Student: How can a small helical binder grip a surface that mixes greasy side chains with acidic and basic ones? The target is CST complex subunit STN1 from Rhynchospora, possibly just one domain of it.

Target sequence: MATCSSIMTYAKLLAAELLSVTVHPTTPPSFSLPRRTPSSISRAEILGIVVSLESKPRFLKFLLDDGTGCVPCILWLNPRLPPSDHDPTPAILRLQASRVRLGEQLRVRGRISVYRGTLQITVRDVLVERDPNMETFHRLECVRIAKRCYGLGKDDLGG

Starting binder: MNKDLEEFLKIRREIFKKITEILDGDDEEKEILREIFKLQVRLLKVYEKLKDKDGDSGDPKHAVKKFEKRFKKFIEKFDKDN

Co-folded model of the target and the binder:
């Protein structure tokens, strides 16, 4: 389990939360969730089950279903040119692609992006999560964080 | 689709629904958390049927014990937040 305070922090999100982010018309687009701290987000971590998979020579597209929604994910199989010093090698990309199978529970981390008006994750990292308990704790943690934030602004919720 | 997979997905959806109810159920959170534990035990039993046979994992009691241990730590963090 990665720490929330690491330098390269991925926001741990439910699919419904990710799909509801506010998209700001910057270049490139930027994203925010007002009820999160920090509200500005660029990197996300989603845990879900692969329910759709499209394999092409240049990319692998898949949908992760975590019960709140389906998050489109794209794993580019060709590195950028010129390569960034942080880009994965083709061997690493093939290894990650081999982990993506229908019915597999995956922890996916990457950058939030927009394609044709639809939010998606441009995948940086794919891990197979073999322990079904981890999805439950991911959801519990997301709710605990949300309730903590709501507790500070209870009157603002109108409830 | 496999009958056990359908049951796994059904229980999974039920667990999430209960987790979401934590946001709405201020007075009943402890009961909701108790229900989540029961559902997770059912989920783990079905999961073991899905993984079946070849020594991947065979003992739902071990998985339940690991869940319980971590779930207690979650409840402690949850109580501190509230």
């Amino acid at each position: 389990m990665a720490t929330c305070s690491s330098i390269m922090t991925y926001a741990k999100l439910l699919a419904a939360e990710l799909l509801s982010v506010t998209v700001h018309p910057t270049t490139p687009p930027s994203f925010s969730l007002p009820r999160r701290t920090p509200s500005s987000i660029s990197r996300a971590e989603i845990l879900g089950i692969v329910v759709s998979l499209e394999s092409k020579p240049r990319f692998l597209k898949f949908l992760l279903d975590d019960g709140t929604g389906c998050v489109p994910c794209i794993l580019w199989l060709n590195p950028r040119l010129p390569p960034s010093d942080h880009d994965p090698t083709p061997a690493i990309l093939r290894l990650q692609a081999s982990r993506v199978r229908l019915g597999e529970q995956l922890r996916v981390r990457g950058r939030i992006s927009v394609y044709r008006g639809t939010l998606q994750i441009t995948v940086r990292d794919v891990l197979v999560e073999r322990d079904p308990n981890m999805e439950t704790f991911h959801r519990l943690e997301c709710v605990r964080i949300a309730k903590r934030c709501y507790g500070l602004g209870k009157d603002d919720l109108g409830g | 689709m496999n009958k056990d997979l359908e049951e796994f997905l059904k229980i999974r959806r039920e667990i999430f629904k209960k987790i979401t109810e934590i946001l709405d159920g201020d007075d009943e959170e402890k009961e909701i958390l108790r229900e989540i534990f029961k559902l997770q035990v059912r989920l783990l039993k079905v999961y073991e049927k899905l993984k079946d046979k070849d020594g991947d994992s065979g003992d739902p009691k071990h998985a339940v014990k690991k869940f319980e241990k971590r779930f207690k730590k979650f409840i402690e963090k949850f109580d501190k937040d509230n």

Tutor: It has to cover the nonpolar parts while giving nearby charges a partner or access to water. Here that surface is mainly a target helix, where Phe137, Leu140 and Val143 lie among Glu135, Glu141, Arg144 and Lys147. All replacements are in the three-helix binder, and residues numbered above 100 belong to the target. Every structure and outcome is a computed prediction, unconfirmed by experiment.

Student: What happens with Arg12 to Lys and Ala63 to Ser?

Tutor: This mutant is predicted to bind better and becomes the current lead. In the first helix, Lys12 keeps arginine's salt bridge to Glu135 without crowding the positive Arg139, which may ease repulsion. Ser63, in the third helix, only grazes Asn133, where alanine made a backbone hydrogen bond. Neither replacement can be credited alone.

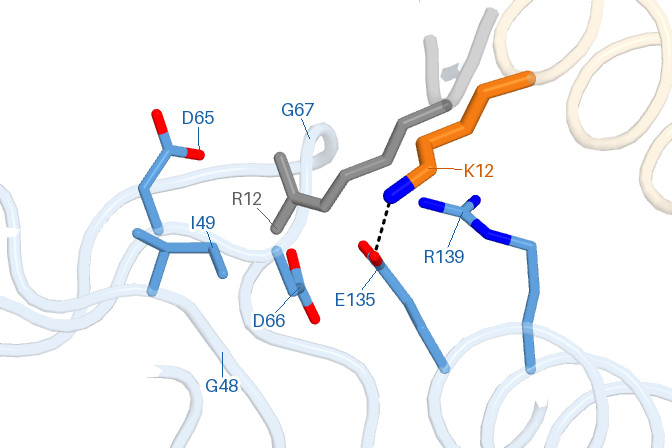
Arg12 to Lys near Glu135 and Arg139, with the old side chain gray, the new one orange and target residues blue. In every panel, a dashed line is a polar contact in that particular model; the description keeps to bonds found in a majority of the models.

Student: And Gln40 to Met with Leu44 to Phe, in the second helix?

Tutor: Predicted affinity is lower, so the lead stands. Gln40 hydrogen-bonds to Asn133 and Thr136, whereas methionine packs there with only a backbone bond to Asn133. Phe44 also loses leucine's close fit against Pro132 and Asn133. This polar patch may prefer an amide.

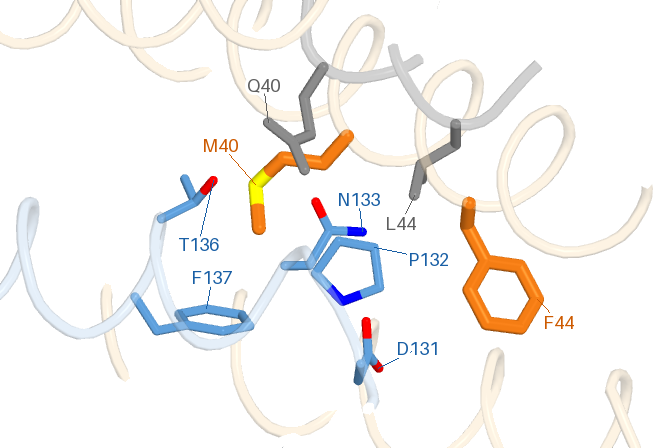
Gln40 to Met and Leu44 to Phe beside Pro132, Asn133 and Thr136.

Student: How about Ile22 to Leu, Leu23 to Val and Gln40 to Phe?

Tutor: That scores far below the lead. Ile22 and Leu23 sat against Val143, and phenylalanine cannot supply glutamine's side-chain hydrogen bonds. No reliable pose emerges, so the cause stays uncertain.

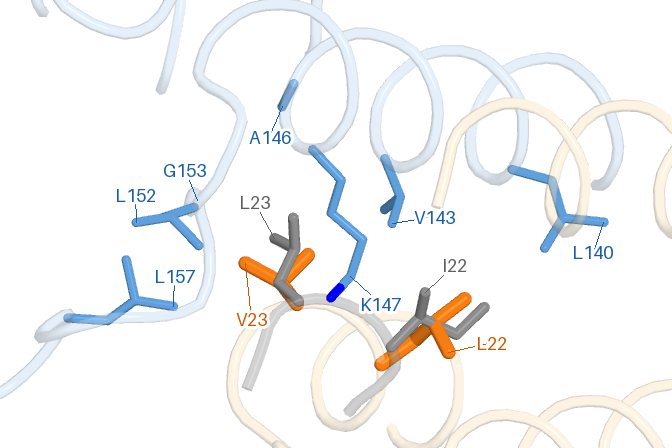
Ile22 to Leu and Leu23 to Val near Val143, Ala146 and Lys147.

Student: What of Tyr47 to Phe and Phe71 to Ala?

Tutor: Predicted affinity is about unchanged, and neither is kept. Phe47 rests on Pro132 just as tyrosine did. Ala71 still touches Phe137 but no longer reaches Leu140, suggesting that a large ring is dispensable there.

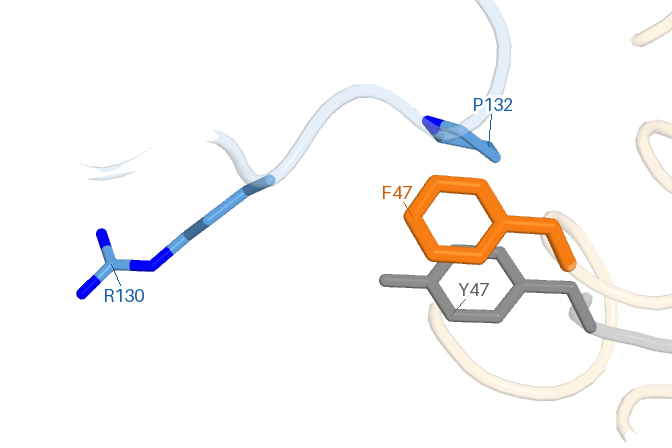
Tyr47 to Phe beside Arg130 and Pro132.

Student: Suppose we take Phe16 to Thr, Lys66 to Asn and Phe71 to Val?

Tutor: It scores level with the lead, which stays. Thr16 trades packing on Glu135 and Arg139 for a hydrogen bond to Arg139 and contact with the target's loop residue Gly67, perhaps an even exchange. Val71 just brushes Phe137, and position 66 has no lasting contact either way.

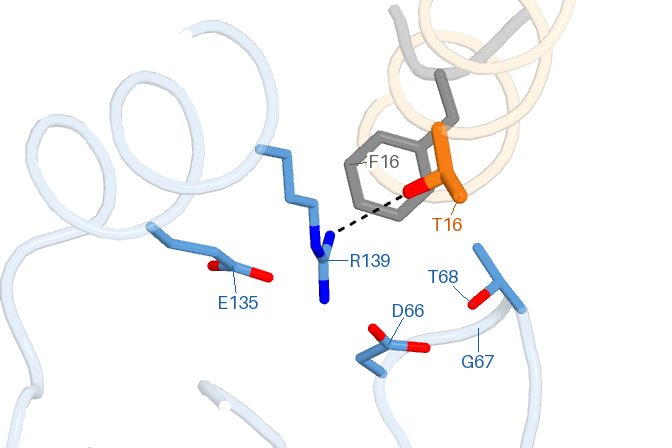
Phe16 to Thr near the target's Gly67, Glu135 and Arg139.

Student: What do Ile22 to Asp and Phe71 to Leu do?

Tutor: Predicted affinity is higher, and both enter the current lead. Asp22 gives up isoleucine's contacts with Val143 and Lys147, while Leu71 keeps Phe137 and exchanges Leu140 for Leu157. The binder shifts, bringing its Phe8 onto Pro132 and its Leu33 onto Ile145. The gain may come from this overall reseating.

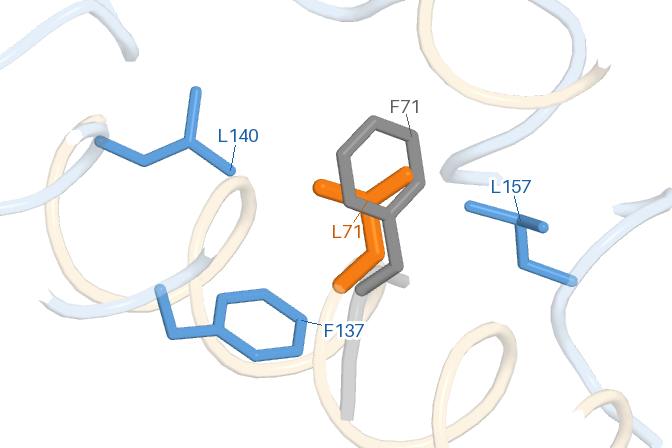
Phe71 to Leu among Phe137, Leu140 and Leu157, with the old binder overlaid on the new pose.

Student: And Leu23 to Tyr, Leu44 to Met and Arg70 to Lys?

Tutor: The mutant is predicted to bind worse and is dropped. Met44 and Lys70 keep their predecessors' partners, but Tyr23 lies on Lys147 instead of Ile145. The binder moves, and its Leu33 leaves Ile145 too, so lost nonpolar packing may contribute.

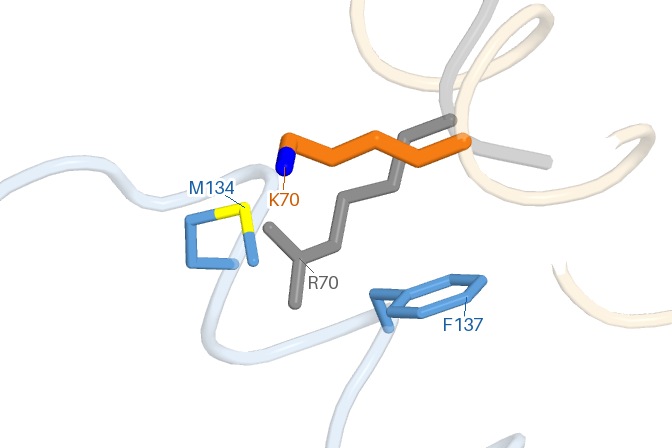
Arg70 to Lys by Met134 and Phe137, with the old binder overlaid on the new pose.

Student: In the third helix, what about Lys72 to Arg and Phe74 to His?

Tutor: Predicted affinity is much lower, so neither stays. Phe74 covered Leu140, Glu141 and Ile145, while the more polar histidine turns to hydrogen-bond with Arg144 in a shifted pose. Arg72 loses lysine's hold on Gly153, Lys154 and Leu157. Either loss could matter.

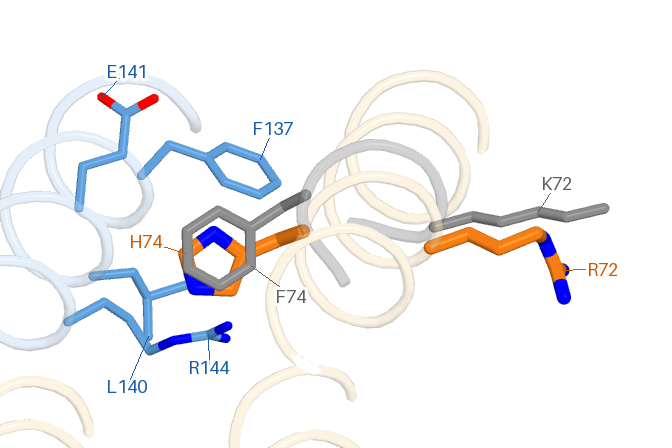
Lys72 to Arg and Phe74 to His near Leu140, Glu141 and Arg144, with the old binder overlaid on the new pose.

Student: How does Phe74 to Tyr fare, alongside Lys30 to Ile and Phe37 to Ile?

Tutor: It falls far below the lead in score. As the pose changes, Tyr74 leaves Leu140 and Glu141, lying against Ile145 and Arg148. Its hydroxyl may suit the original spot poorly. Ile30 also loses lysine's contact with Tyr150, while position 37 stays clear of the target.

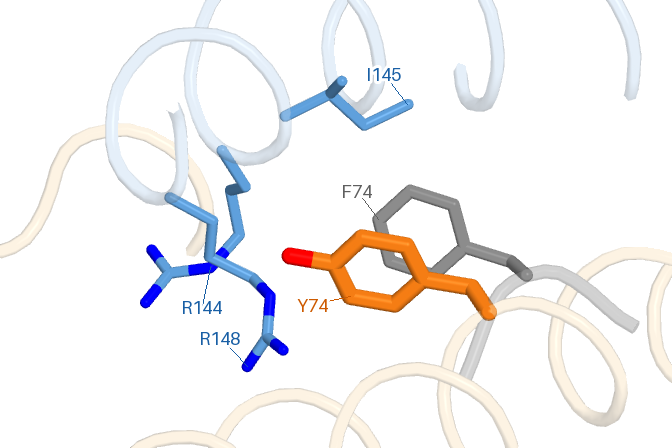
Phe74 to Tyr near Arg144, Ile145 and Arg148, with the old binder overlaid on the new pose.

Student: And Lys12 to Asn, Tyr47 to Trp and Phe74 to Trp?

Tutor: This one is predicted to bind much worse, without a trustworthy pose. Asparagine cannot make the salt bridge to Glu135, and tryptophans add bulk where the old rings met Pro132 and Leu140. The lead keeps Phe74, although its replacements always come with others.

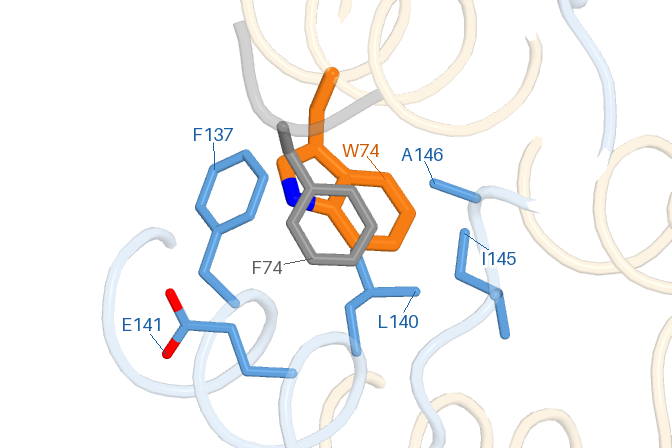
Phe74 to Trp near Phe137, Leu140 and Glu141, with the mutant overlaid on the earlier pose.

Student: What comes of Phe16 to Ala and Phe67 to Tyr?

Tutor: Predicted affinity is far lower, the placement is uncertain, and the lead holds. Alanine removes the ring that lay on Glu135 and Arg139. The binder's Phe67 fitted against Asn133, Thr136 and Phe137, where an added hydroxyl might lack room.

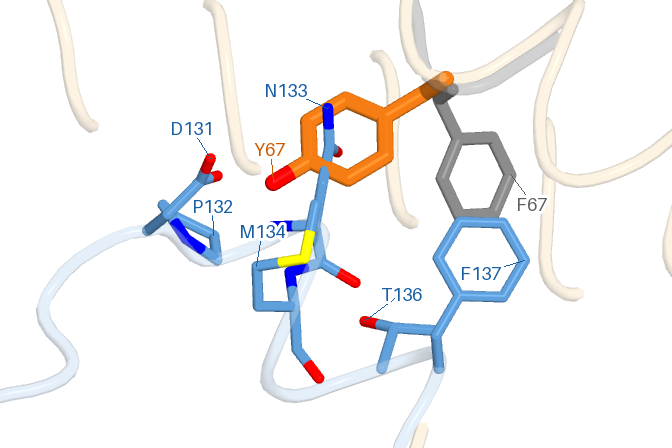
Phe67 to Tyr by Asn133, Thr136 and Phe137, with the mutant overlaid on the earlier pose.

Student: What about Phe16 to Leu, Arg70 to Gly and Asn82 to Lys?

Tutor: The mutant scores above the current lead and takes its place. Leu16 keeps Arg139 and leaves Glu135 for the target's Gly67 and Thr68, so a medium nonpolar side chain seems to suit this loop. Gly70 sheds most of arginine's packing on Met134 and Phe137, and the terminal Lys82 has no stable partner. The pose also shifts, setting the binder's Asp24 against Val143 and Lys147, so the credit cannot be divided.

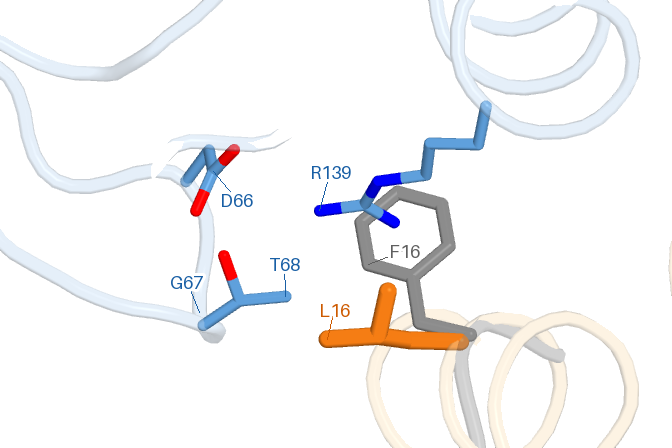
Phe16 to Leu by the target's Gly67, Thr68 and Arg139, with the old binder overlaid on the new pose.

Student: And Ile19 to Leu with Lys77 to Trp?

Tutor: Predicted affinity is sharply lower, and both are discarded. Leu19 keeps Arg139 and Leu140 but misses Val143, perhaps because it branches differently. Trp77 forfeits lysine's salt bridge to Glu141. In the altered pose, the binder's Asp24 and Glu29 also release Lys147.

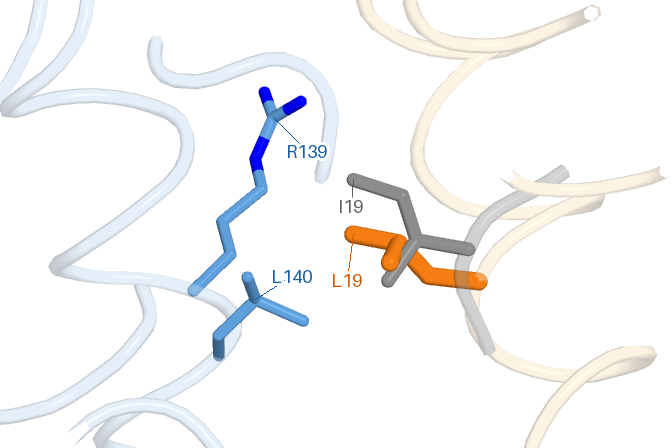
Ile19 to Leu beside Arg139 and Leu140, with the old binder overlaid on the new pose.

Student: How do Leu23 to Phe and Leu71 to Ser compare?

Tutor: They score far below the lead. Both leucines touched the target only lightly, as Ser71 does. Phe23 presses onto Leu140 and Val143, but the binder shifts, pulling its Ile19 off Val143 and its Leu16 off the target's loop. The new packing may come at the expense of the old.

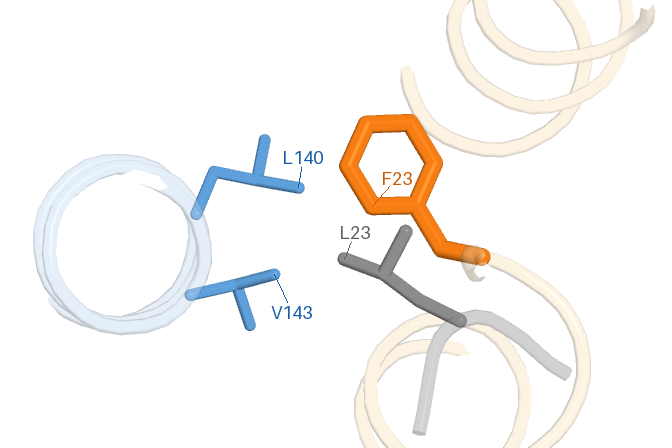
Leu23 to Phe beside Leu140 and Val143.

Student: What follows from Phe8 to Tyr, Lys17 to Asn and Asp22 to Leu?

Tutor: The mutant is predicted to bind worse, leaving the lead in place. Tyr8 only skims Pro132, where phenylalanine packed. Leu22 gains a backbone hydrogen bond to Lys147, but the binder's Asp24 loses its own, along with its Val143 contact. Position 17 stays away from the interface.

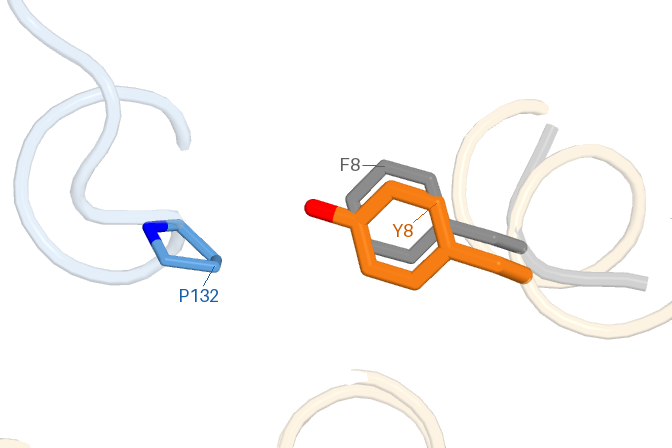
Phe8 to Tyr beside Pro132.

Student: And Gly25 to Ala with Glu29 to Asp?

Tutor: Its predicted affinity is much lower, with no dependable pose, so it is set aside. Gly25 lay near Lys147 and Lys154, and alanine may restrict the backbone at the end of the first helix. Aspartate could be too short for Glu29's salt bridge to Lys147.

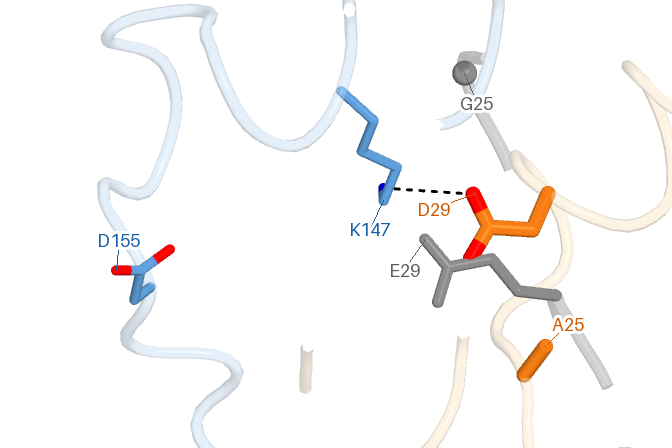
Gly25 to Ala and Glu29 to Asp near Lys147 and Asp155.

Student: What about Leu33 to Asp and Leu71 to Phe?

Tutor: That scores far below the lead. Both leucines made only light contact, whereas Asp33 pairs with Arg144 and Phe71 packs on Phe137 and Leu140. The binder's Phe8 and Asp24 lose their contacts, though its Asp22 gains some. The contacts don't explain so large a drop, but a charge replacing leucine might disturb the helical bundle.

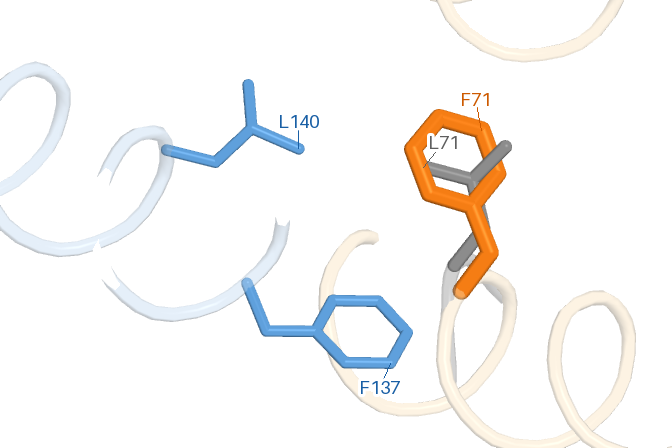
Leu71 to Phe beside Phe137 and Leu140.

Student: And Thr20 to Leu, Phe78 to Trp and Asp81 to Glu?

Tutor: The mutant is predicted to bind far worse and is not kept. Position 20 stays peripheral, and Trp78 rests on Arg144 and Lys147 as phenylalanine did. Asp81 bridged Arg144 and Arg148, but the longer glutamate holds only Arg144. That may contribute, as may the binder's Asp24 leaving Val143 and Lys147.

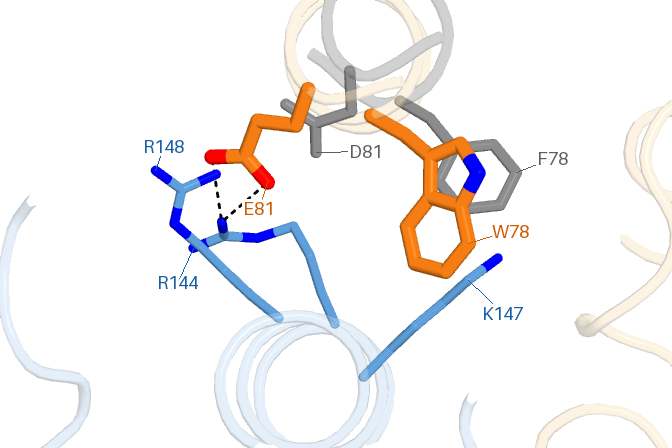
Phe78 to Trp and Asp81 to Glu near Arg144, Lys147 and Arg148, with the old binder overlaid on the new pose.

Student: Which design comes out best overall?

Tutor: The current lead, carrying Lys12, Leu16, Asp22, Ser63, Gly70, Leu71 and Lys82. It has a confident modelled interface and is predicted to bind far better than the starting binder.

Final sequence: MNKDLEEFLKIKREILKKITEDLDGDDEEKEILREIFKLQVRLLKVYEKLKDKDGDSGDPKHSVKKFEKGLKKFIEKFDKDK

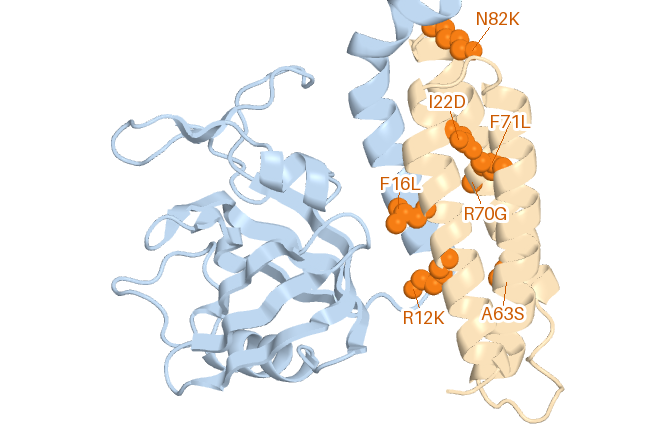
The final complex, with the target pale blue, the binder pale orange and side chains that differ from the start as orange spheres.

Student: So what does this target want from a binder?

Tutor: The predictions favor nonpolar packing along the target helix, bordered by matched charges, though grouped replacements leave each preference an inference. On the binder, Phe8, Leu44 and an aromatic ring at 47 cover Pro132. Leu16 meets the target's loop, Ile19 reaches Leu140 and Val143, and phenylalanines at 67, 74 and 78 line the helix from Asn133 to Lys147. Gln40 supplies an amide for Asn133 and Thr136.

At the edges, the favored pairs are Lys12 with Glu135, Lys77 with Glu141, Glu29 with Lys147, and Asp81 with Arg144 and Arg148, while Asp24 makes a backbone bond to Lys147. Position 71 tolerates several nonpolar sizes. The predictions argue against enlarging those phenylalanines or making them polar, putting rings at 23, removing the amide at 40, and gaining a local contact that displaces established ones.